Designing a minibinder against the helicase Q4 ATP-binding domain

The target is the helicase ATP-binding domain of human ATP-dependent DNA helicase Q4.

Target sequence: VMRILSGISTLLVLPTGAGKSLCYQLPALLYSRRSPCLTLVVSPLLSLMDDQVSGLPPCLKAACIHSGMTRKQRESVLQKIRAAQVHVLMLTPEALVGAGGLPPAAQLPPVAFACIDEAHCLSQWSHNFRPCYLRVCKVLRERMGVHCFLGLTATATRRTASDVAQHLAVAEEP

Starting binder sequence: SFDREVFELLEGLVDNYSVEEMRRRREEVERELERMAERNGESPENLFIVFEIFLDEAEVLSEQ

Co-folded model of the target and the binder:
Amino acid sequence: VMRILSGISTLLVLPTGAGKSLCYQLPALLYSRRSPCLTLVVSPLLSLMDDQVSGLPPCLKAACIHSGMTRKQRESVLQKIRAAQVHVLMLTPEALVGAGGLPPAAQLPPVAFACIDEAHCLSQWSHNFRPCYLRVCKVLRERMGVHCFLGLTATATRRTASDVAQHLAVAEEP
Amino acid sequence: SFDREVFELLEGLVDNYSVEEMRRRREEVERELERMAERNGESPENLFIVFEIFLDEAEVLSEQ
């Protein structure tokens, strides 16, 4: 039912609290043990991104790309990604859709799935709607070939959750 | 970090036990997750959800 490893897109509405990051870390672990692959995590909060990267367990090599990085720093991360030395890549929505986004999918390891953190930002029915998030999903599908999405949010009405599920193309509700 | 401790627990379980063994010991694992949450002032409910999802995903892997 909720099976990221089966390629099924999923939306998780979890209350605020510990364990939310484990929702993408654990499938990333399981995928990384099967083959070289990349897990993408799109998160809106640049100020938390460095902490999120340093908080990943050592067995999950993590990196980030965001607007606060120099060109040299970004290029260094991209070289590690091409060499399959990164398991989890964290991005802001703006970094993914803007100038200096990711290279074409053919130049990267296969993307196993993309996690959309704060997924309620996809819905205009949410107080925190961010139109940039709609472009994120388009870029991931069309340029990166991503077919499996994991949406995470702590706050969603049934209307907001349904809208987000439609944007993520959740095929089966748990 | 708390989330790292939980990750390491679950990583160790999948490394050392079959999914069937982990399901048989489900209550034991959930009690440990509860104790870990209490030590950190956290609610354990998210961890129970995470563990169930993890077991389901590990099962898919074992069938391949």

All structures and binding effects described here come from computation, and none has been measured.

1. The first mutant combines F7Y and V50I. In the starting design, our first baseline, F7 on helix 1 nestles among target L22, Q25, L26, L29, P57, C59 and L60, while V50 on helix 3 touches target L22. The binder with these substitutions is predicted to bind less avidly than the baseline, and both are dropped. Y7 loses target L22, whereas I50 adds target G19 and C23. Elsewhere, binder E11 loses its salt bridge to target R33. A hydroxyl may suit the largely nonpolar pocket poorly, though this mutant alone cannot separate the two substitutions.

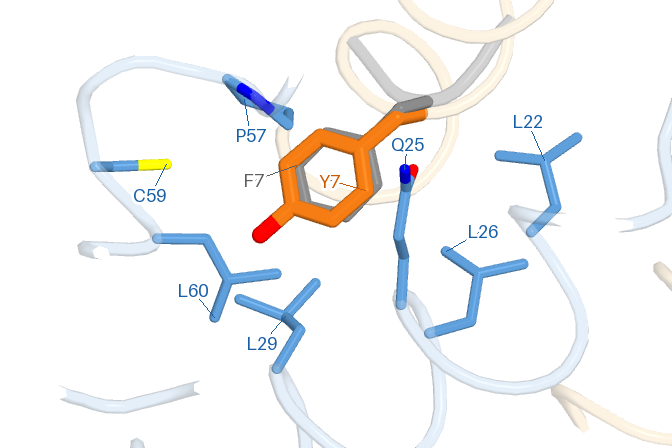
F7Y, with the old side chain in gray, the new one in orange, and target L22, Q25, L26, L29, P57, C59 and L60 in blue. Here and below, any dashes link polar atoms that lie close in one sampled model; the description keeps to bonds found in a majority of the models.

2. Next come F2M, D3W and E11Q, all on helix 1. F2 rests on target A18, D3 touches target L22 and hydrogen-bonds to S21 and the G19 backbone, and E11 touches target L29 and pairs with R33. For this variant, the modelled interface binds far worse, so the baseline stands. No reliable pose emerges from which to read new contacts. Removing both carboxylates may cost the helix its polar anchors.

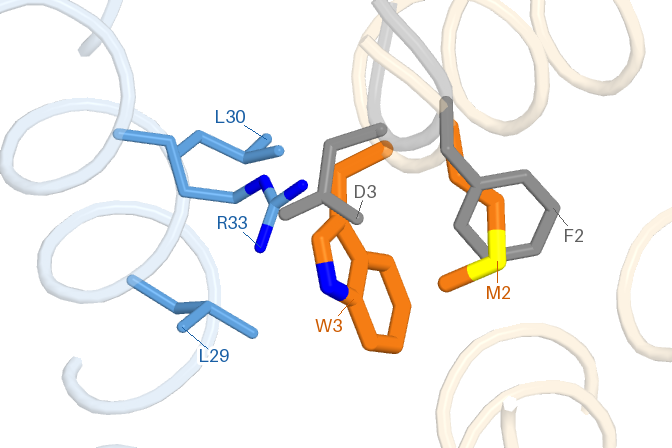
D3W and F2M, with the old binder laid onto the new pose and target L29, L30 and R33 drawn.

3. E11D shortens the acid that meets target L29 and R33, and V14E replaces a helix 1 valine that only grazes that arginine. The pair is expected to leave the binder about as able to bind, and is not kept. D11 lets go of target L29, but both new acids form salt bridges with R33. The extra charge pair may merely offset the lost packing.

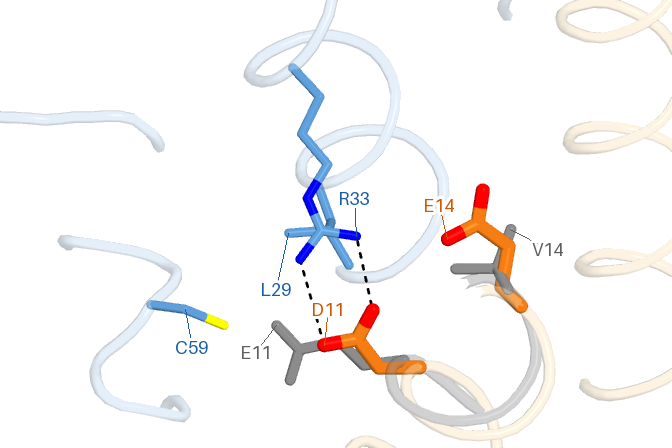
E11D and V14E beside target L29, R33 and C59.

4. On helix 3, consider N46Q, F54L and E57L. N46 hydrogen-bonds to the backbone of target P15 and A18, F54 lies against target L26 and L30, and E57 touches target L5. This binder is predicted to bind more avidly and becomes the baseline. Q46 keeps the bond to target A18, L54 keeps target L30, and L57 spreads over target L5, P27, L30 and Y31. Replacing a charge beside that hydrophobic patch is a plausible source of the gain, but the three substitutions arrive together.

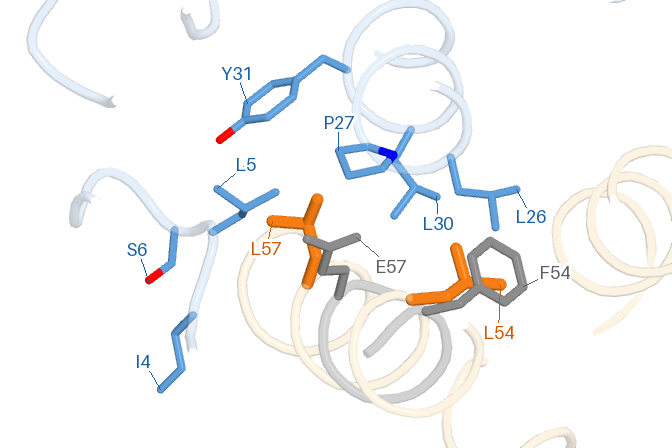
E57L and F54L among target I4, L5, S6, L26, P27, L30 and Y31.

5. E11L replaces the acid paired with target R33. L61A trims a helix 3 leucine that contacts target L30, Y31 and R34. The computed interface binds far worse, and neither substitution stays. L11 retains target L29 without the salt bridge, and A61 scarcely reaches target R34. Lost charge pairing and lost hydrophobic contact could both contribute.

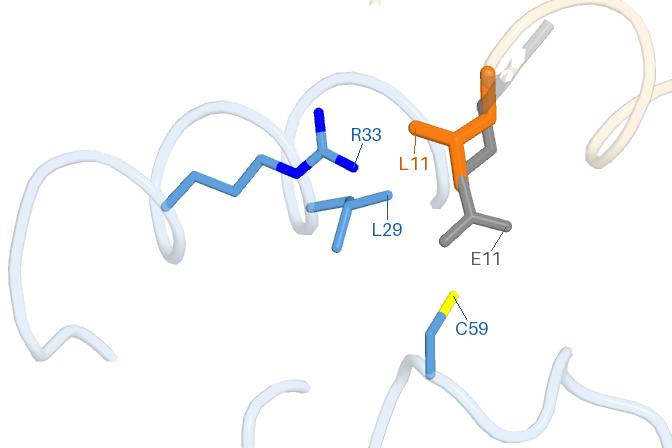
E11L near target L29, R33 and C59.

6. This mutant carries Q46N, V50I and L57D. Q46 meets target P15 and A18, V50 touches target L22, and L57 covers the patch around target P27. The variant is predicted to be about as able to bind as the baseline, which is retained. N46 regains the backbone bond to target P15, and I50 adds target G19 and C23. D57 leaves most of the patch but hydrogen-bonds to the backbone of target I4 and L5, so gains and losses may cancel.

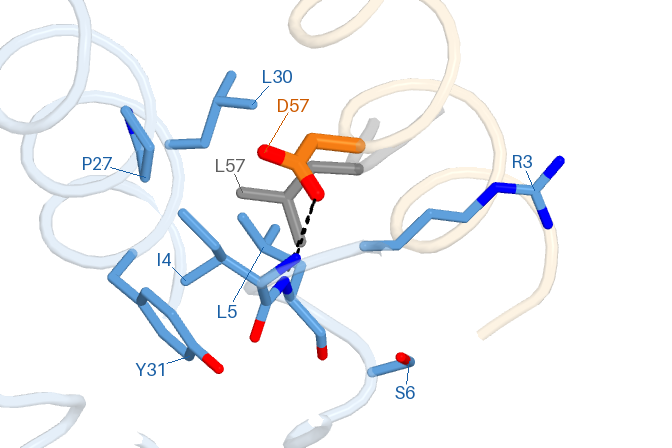
L57D with target R3, I4, L5, S6, P27, L30 and Y31.

7. A58V and L61Y enlarge two helix 3 residues. Both originals touch target L30, and L61 also meets target Y31 and R34. This binder is expected to bind far less avidly, and is set aside. V58 stays on target L30, while Y61 trades its packing against target L30 and R34 for C148. Binder L54 also loses target L30, which suggests that the added bulk disturbs a close fit.

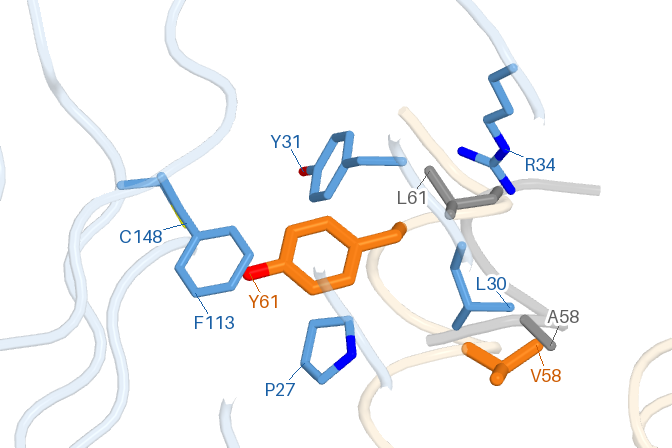
L61Y and A58V with target P27, L30, Y31, R34, F113 and C148.

8. D3S and R4Y alter the start of helix 1. D3 hydrogen-bonds to target G19 and S21, while R4 bonds to the backbone of target G55 and L56 and leans on P57. The predicted interface binds far worse, leaving the baseline unchanged. S3 now touches target A18, and Y4 lies on target P57 and P58, with none of those hydrogen bonds left. Packing seems a poor replacement for polar anchoring here.

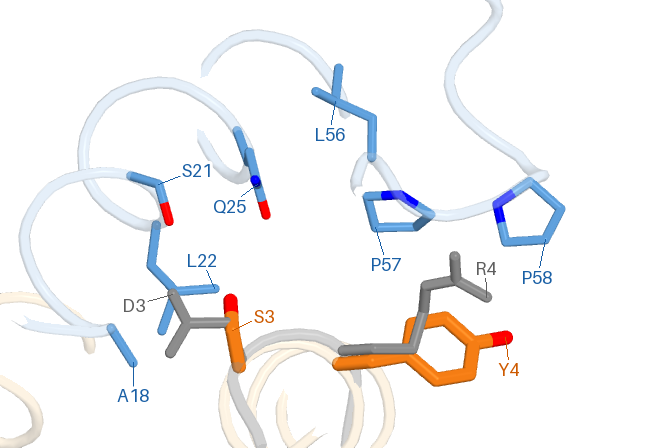
D3S and R4Y with target A18, S21, L22, Q25, L56, P57 and P58.

9. Q46N and V50I now appear on their own, changing the glutamine at target P15 and A18 and the valine at target L22. They are expected to leave the binder slightly better able to bind, and both enter the baseline. N46 bonds to the backbone of target P15 and A18 and touches L14, while I50 reaches target G19, L22 and C23, probably a snugger fit. Mutant 6 differs only in having D57, so leucine appears modestly preferable there.

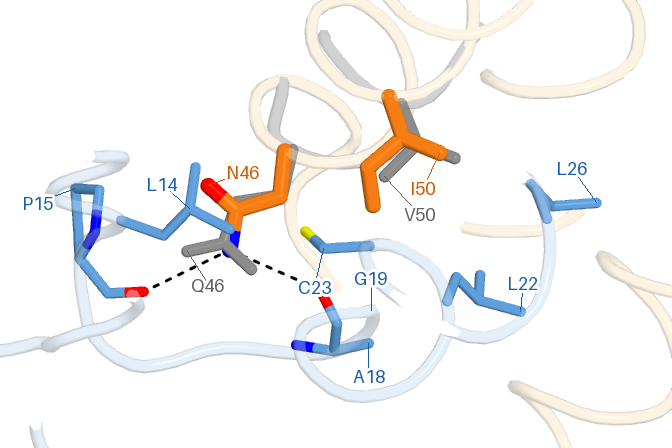
Q46N and V50I with target L14, P15, A18, G19, L22, C23 and L26.

10. E11L is paired with L54F. E11 contacts target L29 and R33, and L54 sits on target L30. This binder is predicted to bind far less avidly than the baseline and is discarded. F54 adds target L26, but L11 cannot form the salt bridge. Mutant 5 shares that loss, making the missing charge the likelier cause.

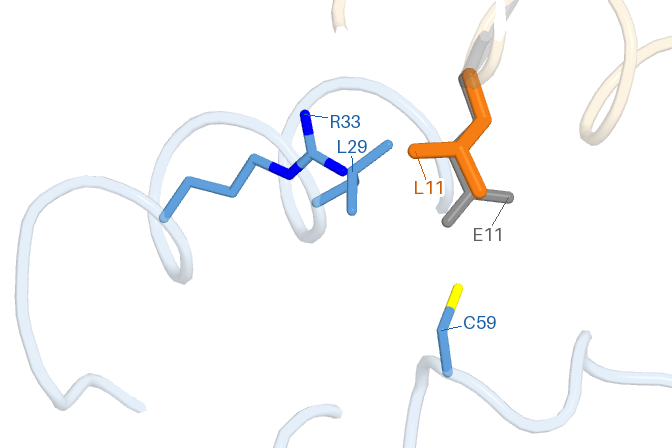
E11L alongside target L29, R33 and C59.

11. I49F and I53Q change helix 3 residues that touch target strand residues L14 and L12, respectively. The modelled interface binds slightly worse, and the baseline holds. F49 shifts to target V1 and L12, while Q53 touches target I4 and bonds to the M2 backbone. These new contacts may not quite repay the original nonpolar packing.

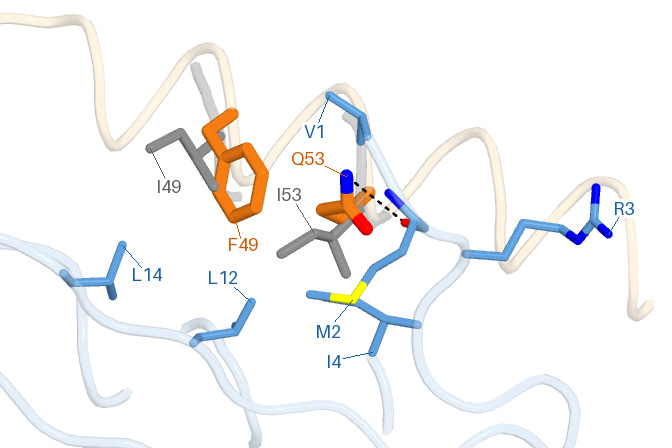
I53Q and I49F with target V1, M2, R3, I4, L12 and L14.

12. I50V and L54F restore two starting residues. I50 contacts target G19, L22 and C23, and L54 contacts target L30. The variant is computed to be about as able to bind, so the baseline keeps I50 and L54. V50 holds only target L22, while F54 adds target L26. Notice that this mutant is simply the starting design plus E57L, yet it matches a baseline that has improved on the start. That points to E57L as the main gain in mutant 4. The tolerance of F54 also strengthens the case against E11L in mutant 10.

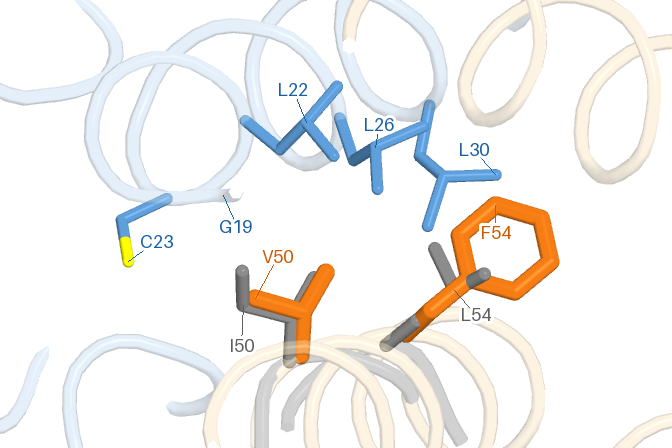
I50V and L54F with target G19, L22, C23, L26 and L30.

13. F7M replaces the ring in the pocket around target L26 and P57, and S62Q replaces a helix 3 serine that only brushes target R34. This binder is expected to bind far less avidly, and is not adopted. M7 fails to reach target C59 and L60, while Q62 remains at the margin. Incomplete filling of the pocket is the likelier explanation, although F7M is not tested alone.

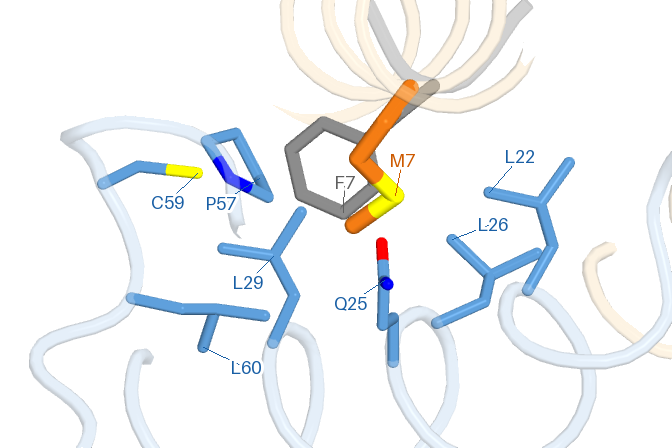
F7M among target L22, Q25, L26, L29, P57, C59 and L60.

14. L10W and S62Y introduce aromatic side chains. L10 on helix 1 touches target L26, and S62 lies at the edge of target R34. The predicted interface binds far worse, so both are dropped. W10 adds target L22, and Y62 contacts target L30 and bonds to its backbone. However, binder N46 loses its bonds to target P15 and A18, and binder I49 loses target L14. The large rings may lever the other end of helix 3 out of place.

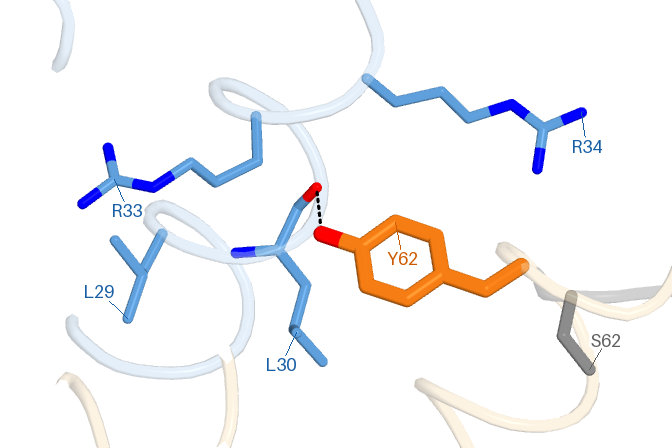
S62Y near target L29, L30, R33 and R34.

15. E11M changes the partner of target R33, and E52I changes a helix 3 residue with no lasting target contact. They are predicted to leave the binder far less able to bind, and the baseline remains. M11 lies against target L26, L29 and L30, while I52 still makes no steady contact. Extra packing apparently cannot replace the salt bridge, though an indirect effect of E52I is possible.

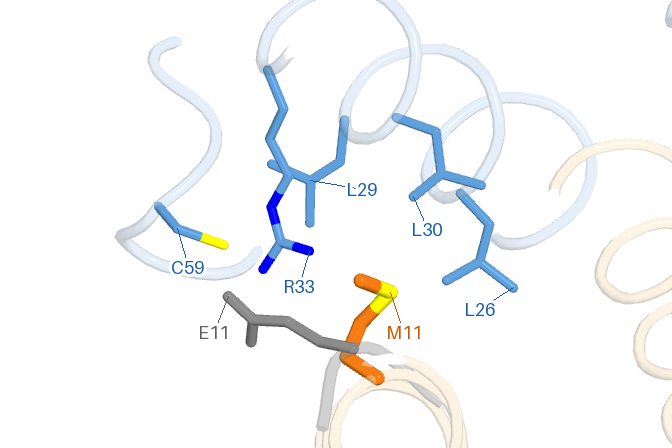
E11M with target L26, L29, L30, R33 and C59.

16. E11L and L61Y replace the acid at target L29 and R33 and the leucine at target L30, Y31 and R34. This binder is modelled as binding far less avidly, and neither is carried forward. L11 touches target L29 and R33 without pairing charges. Y61 gains a hydrogen bond to target R34 but leaves L30 and Y31. As in earlier mutants at these positions, either loss could be responsible.

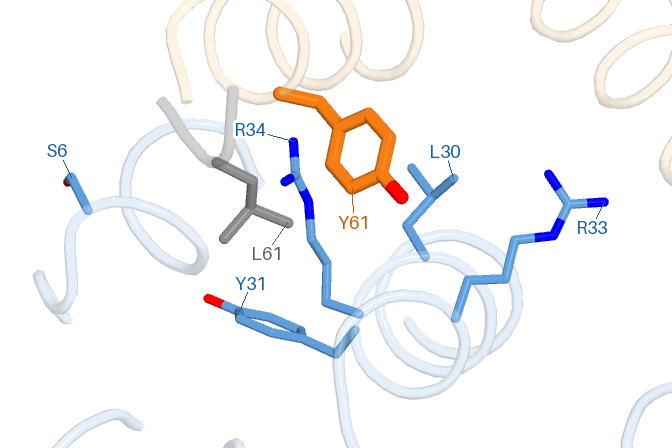
L61Y with target S6, L30, Y31, R33 and R34.

17. I53M and L57M exchange branched side chains on helix 3 for methionines. I53 touches target L12, and L57 currently meets target S6, P27, L30 and Y31. For this variant, the predicted interface binds better, and it becomes the baseline. M53 extends across target L12, C23, P27 and L150, while M57 keeps target P27 and Y31. The longer, flexible chain at position 53 probably fills space between the target's helix and strands, but neither substitution is isolated.

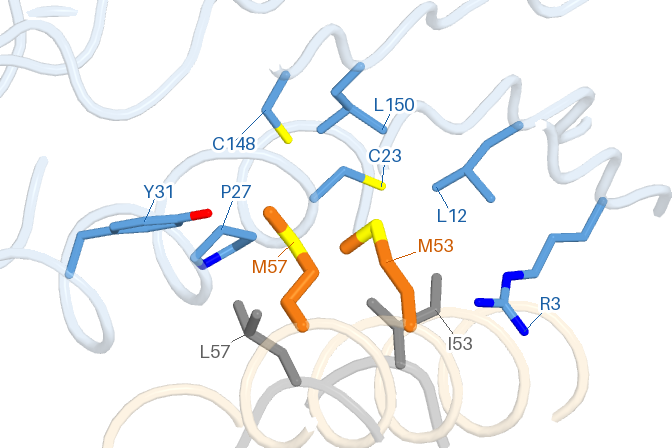
L57M and I53M with target R3, L12, C23, P27, Y31, C148 and L150.

The best design overall is mutant 17. It carries V50I, I53M, F54L and E57M relative to the starting binder, and is predicted to bind far better than that design.

Final binder sequence: SFDREVFELLEGLVDNYSVEEMRRRREEVERELERMAERNGESPENLFIIFEMLLDMAEVLSEQ

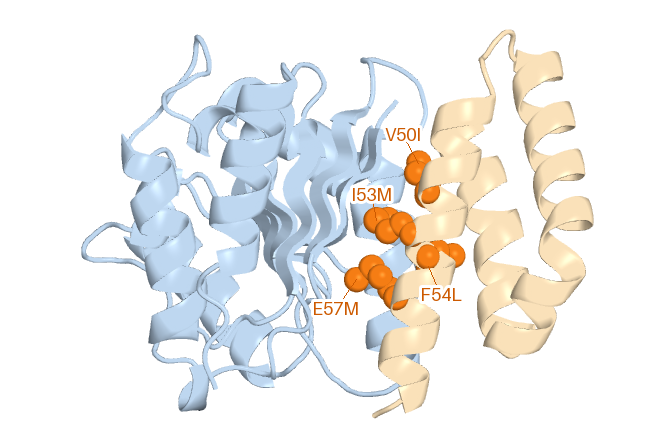
The whole final complex, with the target in pale blue, the binder in pale orange and the side chains that differ from the start as orange spheres.

What does this target want from a binder? The predictions favor a hydrophobic face built from helices 1 and 3, with polar anchors at its edges. On helix 1, they favor phenylalanine at position 7 for the pocket bounded by target L22, L26, L29, P57, C59 and L60, and an acid at position 11 facing target R33. Binder D3, R4 and N46 supply hydrogen bonds to the target backbone.

On helix 3, the predictions favor leucine or methionine over the starting glutamate at position 57, against target P27 and Y31, with methionines at 53 and 57 together doing best. Leucine suits position 61, beside target L30, Y31 and R34. Position 50 accepts valine or isoleucine, and position 54 accepts leucine or phenylalanine.

The changes to avoid are inferred from combined substitutions. Every mutant lacking the acid at position 11 is predicted to bind far worse. The predictions also disfavor mutants that replace F7, give up the hydrogen bonds of D3 and R4, put alanine or tyrosine at 61, or add bulk at positions 10, 58 and 62, even when the new side chains make contacts of their own.